# Side-chain replacements in a minibinder against CsoR

The target was the copper-sensing transcriptional repressor CsoR.

Target sequence: MTGRATAPQAETTPHPGESCHSHGPDHLCMPEEARRKAARRLAIARGHLESVRKSLEDPDVYCVDVLKQLKAVQGALQGAAGVVLRGHLESHVATAHERGDEQRIVDELMEVFKYT

Starting binder: HKTIEEENEEFIFLINTVLGNLIYLRDKFSDAMKEYGDKKENFRRIFLRLADRLLEVLKELKEEYEKKGLTEKSLEVFEKVYKRAEEIKKETE

Predicted structure:
Amino acid sequence: MTGRATAPQAETTPHPGESCHSHGPDHLCMPEEARRKAARRLAIARGHLESVRKSLEDPDVYCVDVLKQLKAVQGALQGAAGVVLRGHLESHVATAHERGDEQRIVDELMEVFKYT
Amino acid sequence: HKTIEEENEEFIFLINTVLGNLIYLRDKFSDAMKEYGDKKENFRRIFLRLADRLLEVLKELKEEYEKKGLTEKSLEVFEKVYKRAEEIKKETE
Repeated sequence: MTGRATAPQAETTPHPGESCHSHGPDHLCMPEEARRKAARRLAIARGHLESVRKSLEDPDVYCVDVLKQLKAVQGALQGAAGVVLRGHLESHVATAHERGDEQRIVDELMEVFKYT
Repeated sequence: HKTIEEENEEFIFLINTVLGNLIYLRDKFSDAMKEYGDKKENFRRIFLRLADRLLEVLKELKEEYEKKGLTEKSLEVFEKVYKRAEEIKKETE
């Protein structure tokens, strides 16, 4: 059954403009594939975190096992953040010079990566 | 009310955090430059600006914490962190 091969309207649907817009051109938004990949990685991390939370209901749980699992979840979150950052770089940095907004992009990244 | 030891521990934590963020950014920009080779210069310029800003943050932290009393050990750590941050920037230049 090939009738589910619909046009990629979802990929061409304009973002609502509320969550990903910074008032640049719409192509400054994170690529759709990167957004979906990050969301999937977060869903997996959420399931792992929930499993760890449930393991703490066992009064005999070994605390080192819990710590190891928490470190694994932290690594998964860092991986998801990396996908988001890479999407941001692809959407914004690759063409920033031609748009004349490199300073804005630097300021945005400093907000994330300056400790304060 | 913080002791001098607590202030120096906080200082060490902050400068290492800034260096860690610079290293993380270097790695992510390097990955992007490999994939977007035709736009490599755009990534390089943005990273170098970020590196300059983070080097300034390191200097600002040193100036702020000197007013609170930095030990010689903390200053030695700062010099190593700052030198490493400069090396990372120069690797990209």

All structures and effects described here came from computational prediction, and none was confirmed by experiment.

## K28L + A32W + K39W + F43L

The first candidate was predicted to bind about as well as the starting design, which remained the reference. W32 covered target residues L85, R86 and L89, where alanine had made little contact. However, L43 only grazed the target's L89, whereas phenylalanine had also reached V93 and A94, and W39 gave up a salt bridge to target E98. Gains and losses may have cancelled.

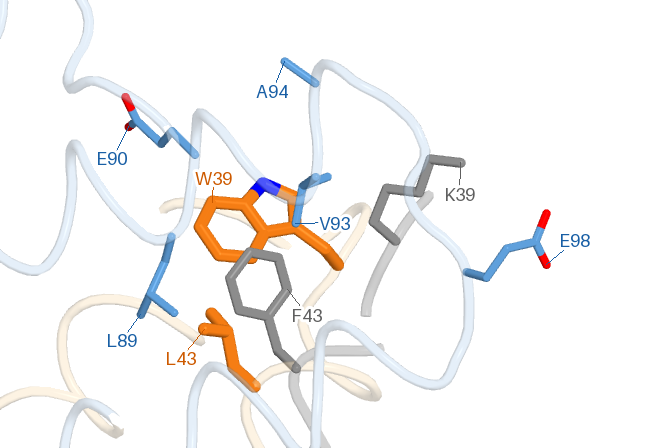
K39W and F43L near target L89, V93, A94 and E98, with old side chains in gray, new ones in orange and target residues in blue. These views use one predicted model apiece and draw its polar contacts as dashes; the text counts only contacts that most of the models share.

## A32E + F43I + R53W + L54I

These replacements were predicted to impair binding severely. The complex could not be modelled reliably, so the new contacts were unknown. The binder had given up R53, which paired with target D107, and F43 and L54, which met hydrophobic surface, but no single cause could be identified.

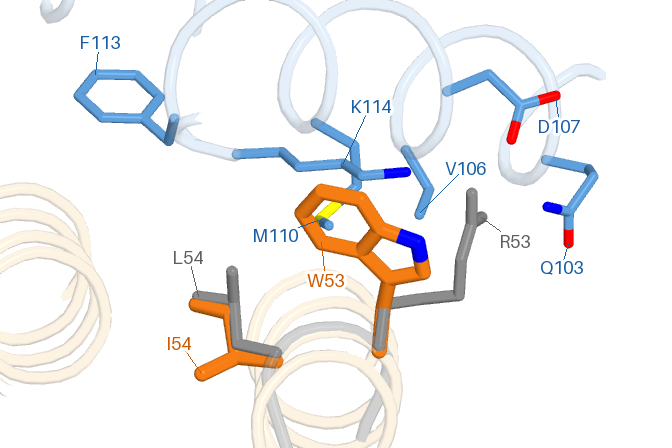
R53W and L54I, laid onto the earlier design's pose, near target D107, M110 and F113.

## A32L + R49M + R53E + V57F

This candidate was predicted to improve binding and became the reference. On the first helix, L32 reached target R86, L89 and E90. On the second, M49 traded a salt bridge with target E102 for packing along E102, Q103 and V106, while F57 rested against K114. E53 hydrogen-bonded to target Q103 but lay near the like-charged D107. Better packing plausibly outweighed the lost charge pairs.

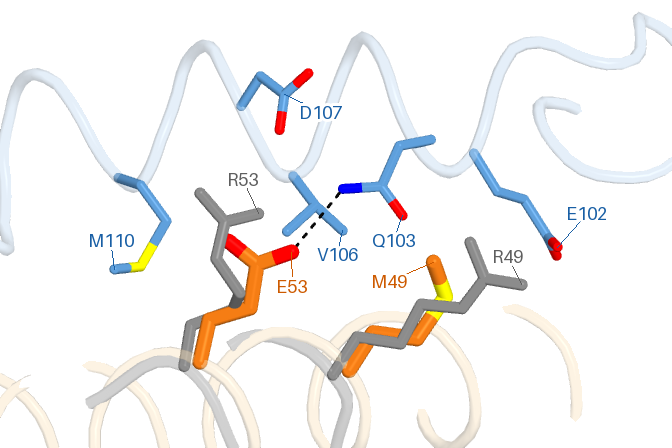
R53E and R49M beside target E102, Q103, V106, D107 and M110.

## K28M

On its own, K28M was predicted to improve binding, and it was carried forward. Lysine at this first-helix position had touched only the target's L85, whereas methionine also reached R86 and L89. A flexible, uncharged chain probably suited both the leucines and the hydrocarbon portion of the arginine, without bringing another positive charge close to it.

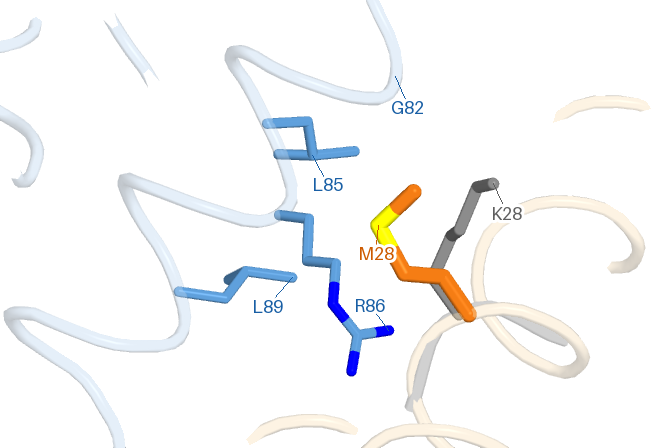
K28M with target G82, L85, R86 and L89.

## M28H + E35W + N42L + L50F

Predicted binding was impaired in this candidate. H28 hydrogen-bonded to target R86 but lost methionine's contact with L89. W35 gave up a salt bridge to R86, lying instead against that residue and the target's N-terminal segment. L42 lost a hydrogen bond to the backbone of target A94, and F50 shifted from V106 toward F113. The new contacts apparently did not repay those surrendered.

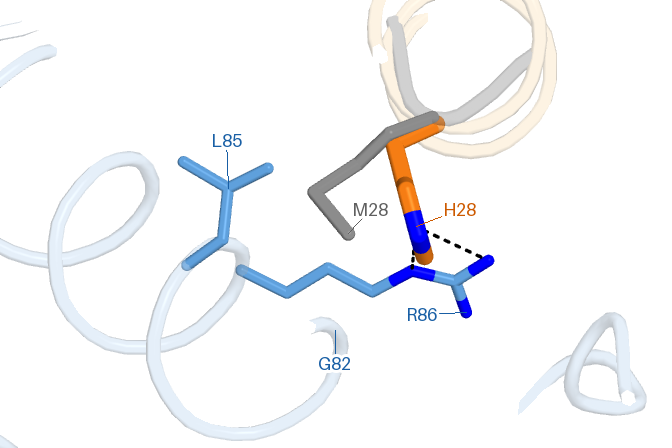
M28H near target G82, L85 and R86, with the old binder laid onto the new pose.

## Y24F + L25H + L50I + F57I

Together, these replacements were predicted to impair binding greatly. Both F24 and H25 lost contact with target F113. On the second helix, I50 kept target L109 but not V106 or M110, and I57 no longer reached K114. Withdrawal of both helices from this largely hydrophobic surface was a likely explanation.

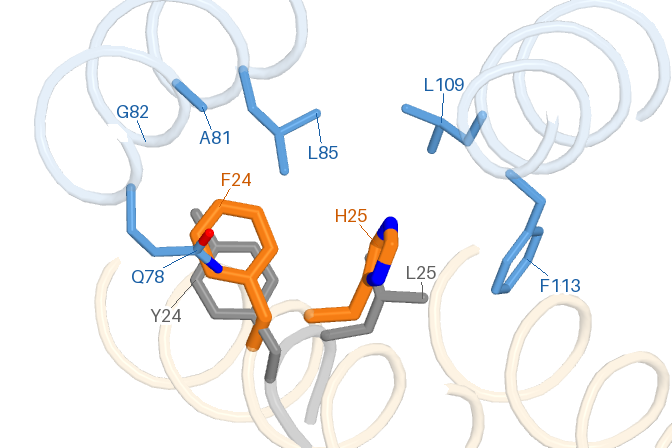
Y24F and L25H near target Q78, G82, L85, L109 and F113.

## L32V + E35L + R45N + F57V

This combination was predicted to impair binding. The shorter V32 held target L89 but fell short of R86 and E90. L35 could not form a salt bridge to R86, and N45 lost arginine's contacts with target H97 and E102. Although V57 met target K114 and Y115, reduced reach and lost charge pairing probably dominated.

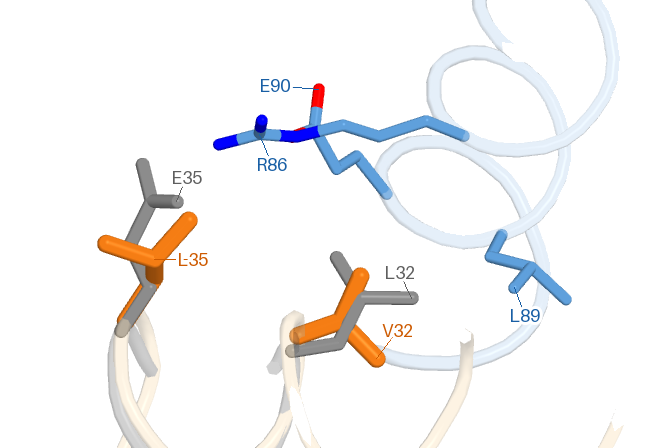
L32V and E35L facing target R86, L89 and E90.

## N16E + T17S + E53R + F57V

The prediction showed little change in binding, and the reference was kept. R53 restored the salt bridge to target D107 in place of the hydrogen bond to Q103. S17 loosened its contact with target T116, V57 touched Y115 instead of K114, and position 16 stayed off the interface. Relieving a like-charge pairing brought no net gain in this company.

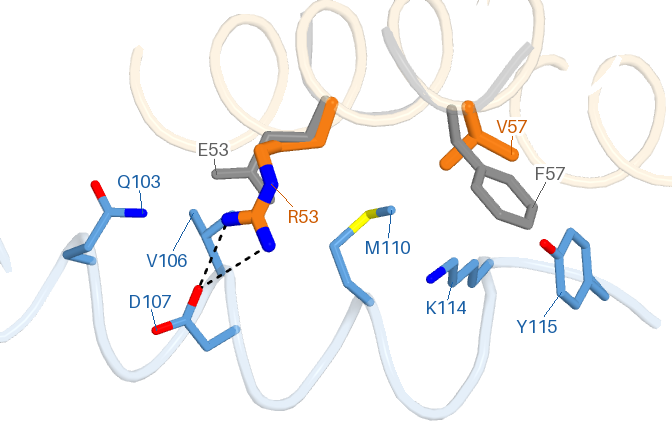
E53R and F57V near target Q103, D107, K114 and Y115.

## N21K + Y36H + I46A + F57Y

These replacements were predicted to impair binding. K21 kept the hydrogen bond to the backbone of target F113 and added one to T116, while Y57 stayed against K114. However, H36 retained only its hydrogen bond to target E90, and A46 kept V93 but lost E102 and V106. The binder's Y24 also left target L85 and F113. Thinner packing seemed to matter more than the added polar bond.

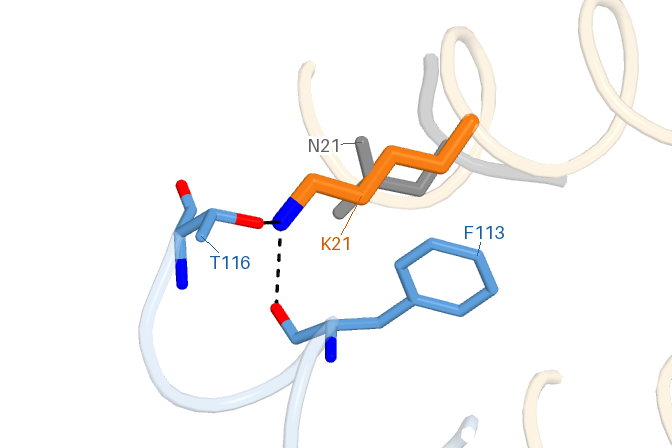
N21K beside target F113 and T116.

## L25R + E35M + L54V + F57T

Binding was predicted to be much impaired in this candidate. R25 still touched target F113 and reached L85, but placed a charge among hydrophobic side chains, a likely penalty. M35 lost the salt bridge to target R86, and T57 left K114. As with L25H earlier, a polar residue at 25 accompanied a large decline, though neither was tested alone.

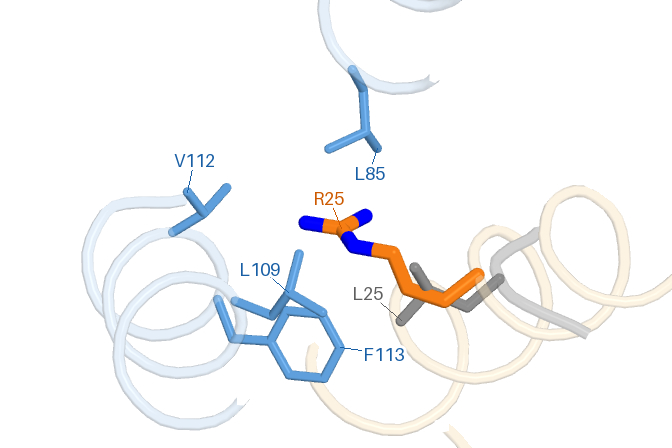
L25R among target L85, L109, V112 and F113.

## L32S

This single replacement was predicted to impair binding. Serine hydrogen-bonded to target R86 but gave up leucine's packing across R86, L89 and E90, and the salt bridge to R86 passed from the binder's E35 to its D31. The result suggested that hydrophobic bulk at position 32 was worth more than a hydrogen bond.

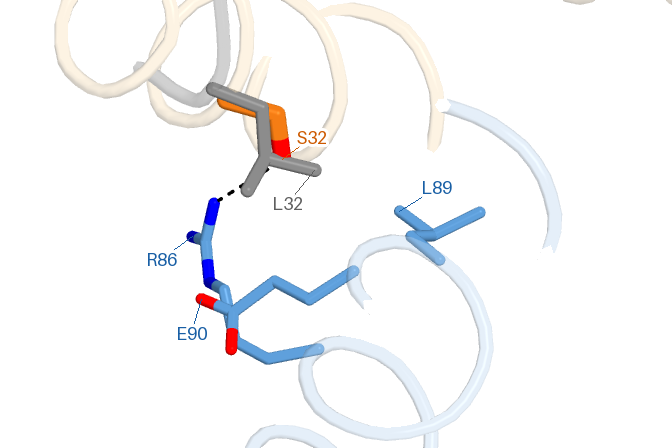
L32S with target R86, L89 and E90.

## K39D + I46L + L50I + F57D

Predicted binding was essentially unchanged, so the reference stood. D39, in the binder's loop, still touched target A94. L46 extended to target I105, I50 lost M110, and D57 met Y115 instead of K114. Evidently neither leucine at 50 nor an aromatic ring at 57 was indispensable in this combination.

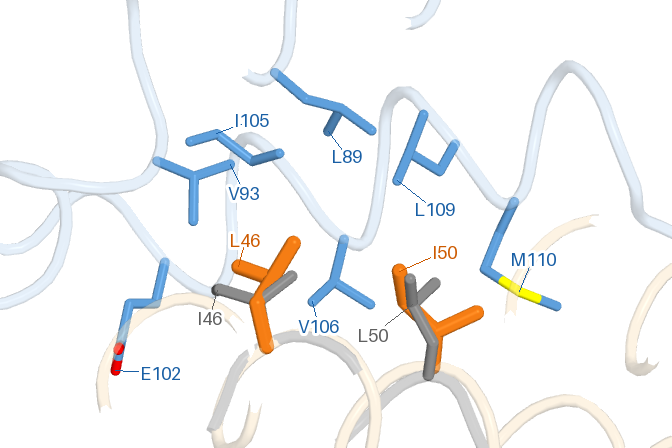
I46L and L50I near target V93, I105, V106, L109 and M110.

## K2H

K2H was predicted to leave binding about the same and was not retained. Neither side chain at this position near the binder's N-terminus made lasting contact with the target.

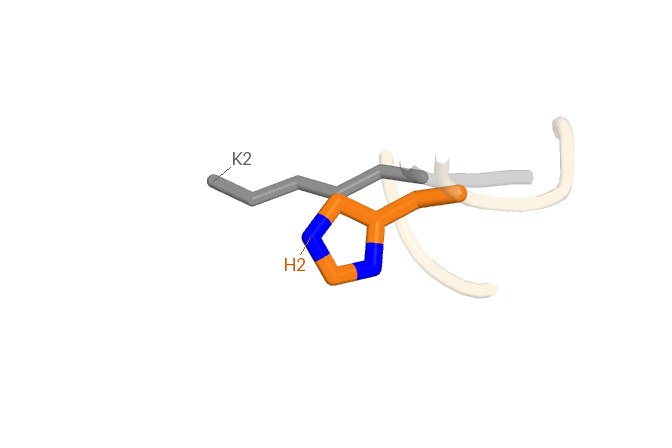
K2H, with no target residue close enough to be drawn.

## F29Y + L32R + F43M + L50I

A severe impairment of binding was predicted here. No dependable arrangement of the complex emerged, leaving no new contacts to interpret. Binder residues F29, L32 and F43 had all met target L89, so altering them together may have disrupted that patch. R32 might also have been repelled by target R86.

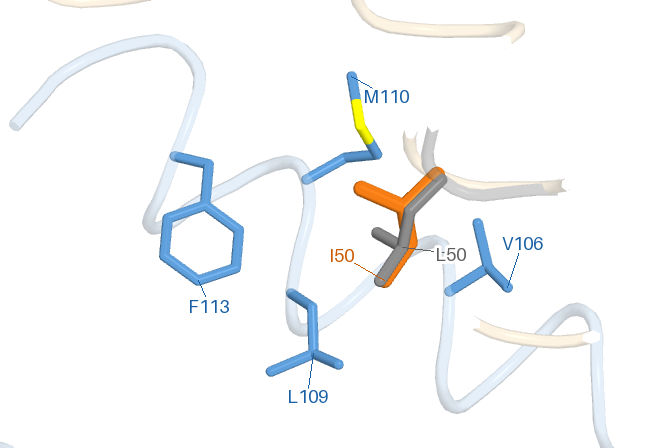
L50I near target V106, L109, M110 and F113.

## L54M

By itself, L54M made no appreciable difference to predicted binding and was not adopted. Methionine on the second helix kept target M110 and added F113, while the binder's F29 gained L109. A wider footprint did not in itself bring an advantage.

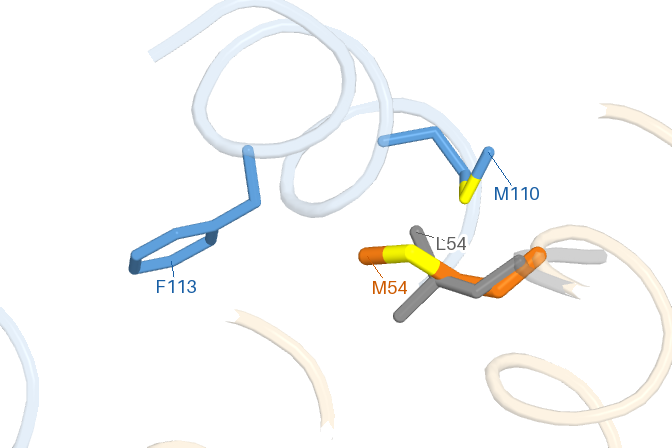
L54M against target M110 and F113.

## L14Q + E35K + N42R + L54M

This set was predicted to improve binding and became the reference. K35 formed a salt bridge with target E90, which glutamate had faced with like charge, and the binder's D31 took over the pairing with R86. Asparagine at 42 had bonded to the backbone of target A94. Arginine instead hydrogen-bonded to the backbone of H92 and V93 and formed salt bridges with D101 and E102.

Q14 lay off the interface and M54 had been neutral alone, so the better match to the target's acidic residues was the likeliest source of the gain, though neither charged replacement was isolated.

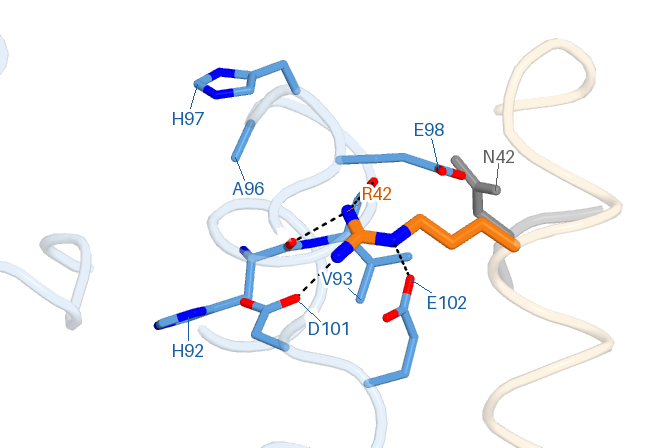
N42R among target H92, V93, E98, D101 and E102.

## V18R + N21R + K39R + R42T

The candidate carrying these replacements was predicted to impair binding. R18 and R21 made hydrogen bonds to the target's C-terminal backbone, and R39 gained a salt bridge to target E98. T42, however, kept only a contact with target V93, losing the backbone bonds and the pairing with D101 and E102. Arginines elsewhere apparently could not substitute for one at 42.

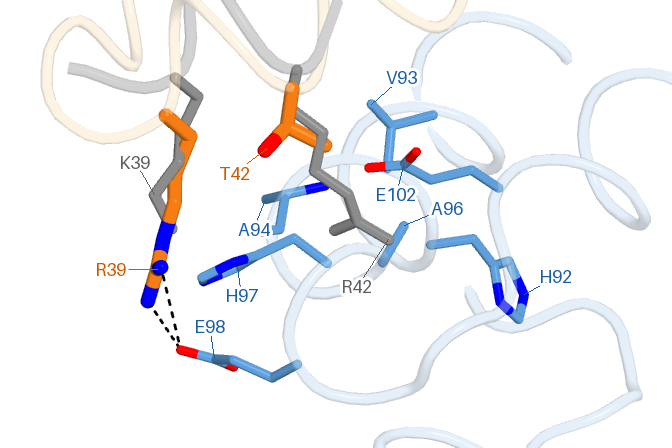
R42T and K39R near target H92, V93, A94, E98 and E102.

## K35G + R42E + R45M + F57D

These changes were also predicted to impair binding. G35 lost the salt bridge to target E90, and M45 lost those to E98 and E102. E42 brought negative charge toward the same acidic region and only brushed target V93 and H97. Since D57 had appeared in a neutral candidate, the loss of the basic side chains was the more plausible cause.

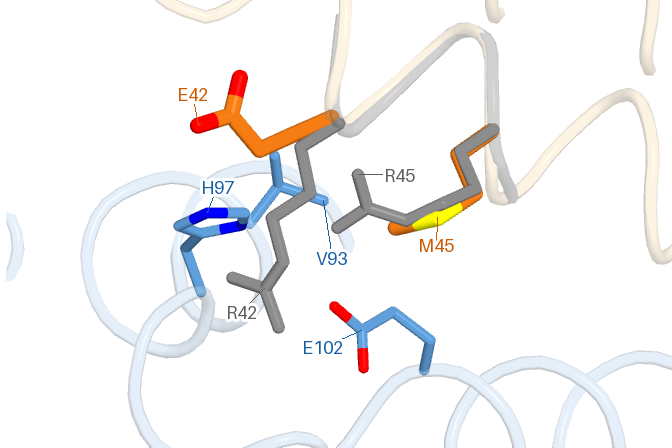
R42E and R45M near target V93, H97 and E102, with the old binder laid onto the new pose.

## The resulting design

The best design carried L14Q + K28M + A32L + E35K + N42R + R49M + R53E + L54M + V57F. It was predicted to bind far better than the starting design, with a confidently modelled interface.

Final binder: HKTIEEENEEFIFQINTVLGNLIYLRDMFSDLMKKYGDKKERFRRIFLMLADEMLEFLKELKEEYEKKGLTEKSLEVFEKVYKRAEEIKKETE

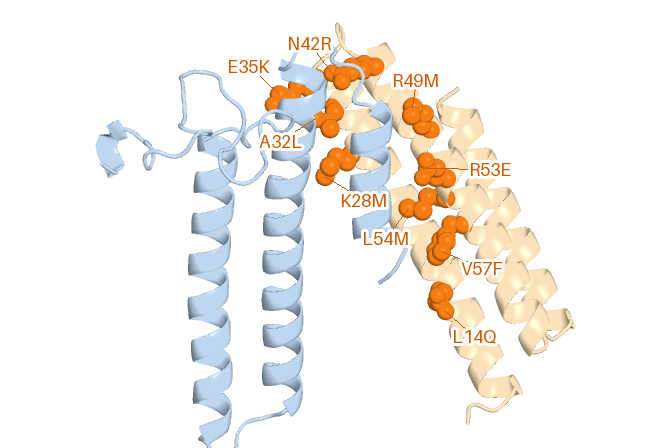
The whole final complex, with the target in pale blue, the binder in pale orange and side chains that differ from the start as orange spheres.

## What CsoR asks of a binder

The predictions favored hydrophobic cover over the target's L85, L89, V93, V106, L109, M110 and F113. The clearest evidence came from binder positions 28, where methionine surpassed lysine, and 32, where leucine surpassed serine. Y24, L25, F29, F43, I46, M49, L50 and M54 completed this surface, while N21 hydrogen-bonded to the backbone of target F113.

Around it, the predictions favored complementary charge, although the evidence came from combined replacements. Binder K35 faced target E90, and D31 faced R86. The long, basic R42 and R45 served the acidic cluster of target E98, D101 and E102. Binder positions 39, 53 and 57 appeared more tolerant.

The changes to avoid were those that accompanied weaker predicted binding: small or charged residues at 32, polar ones at 25, alanine at 46, and loss of the arginines at 42 and 45. Added hydrogen bonds generally did not make up for lost packing or for abandoning the acidic cluster.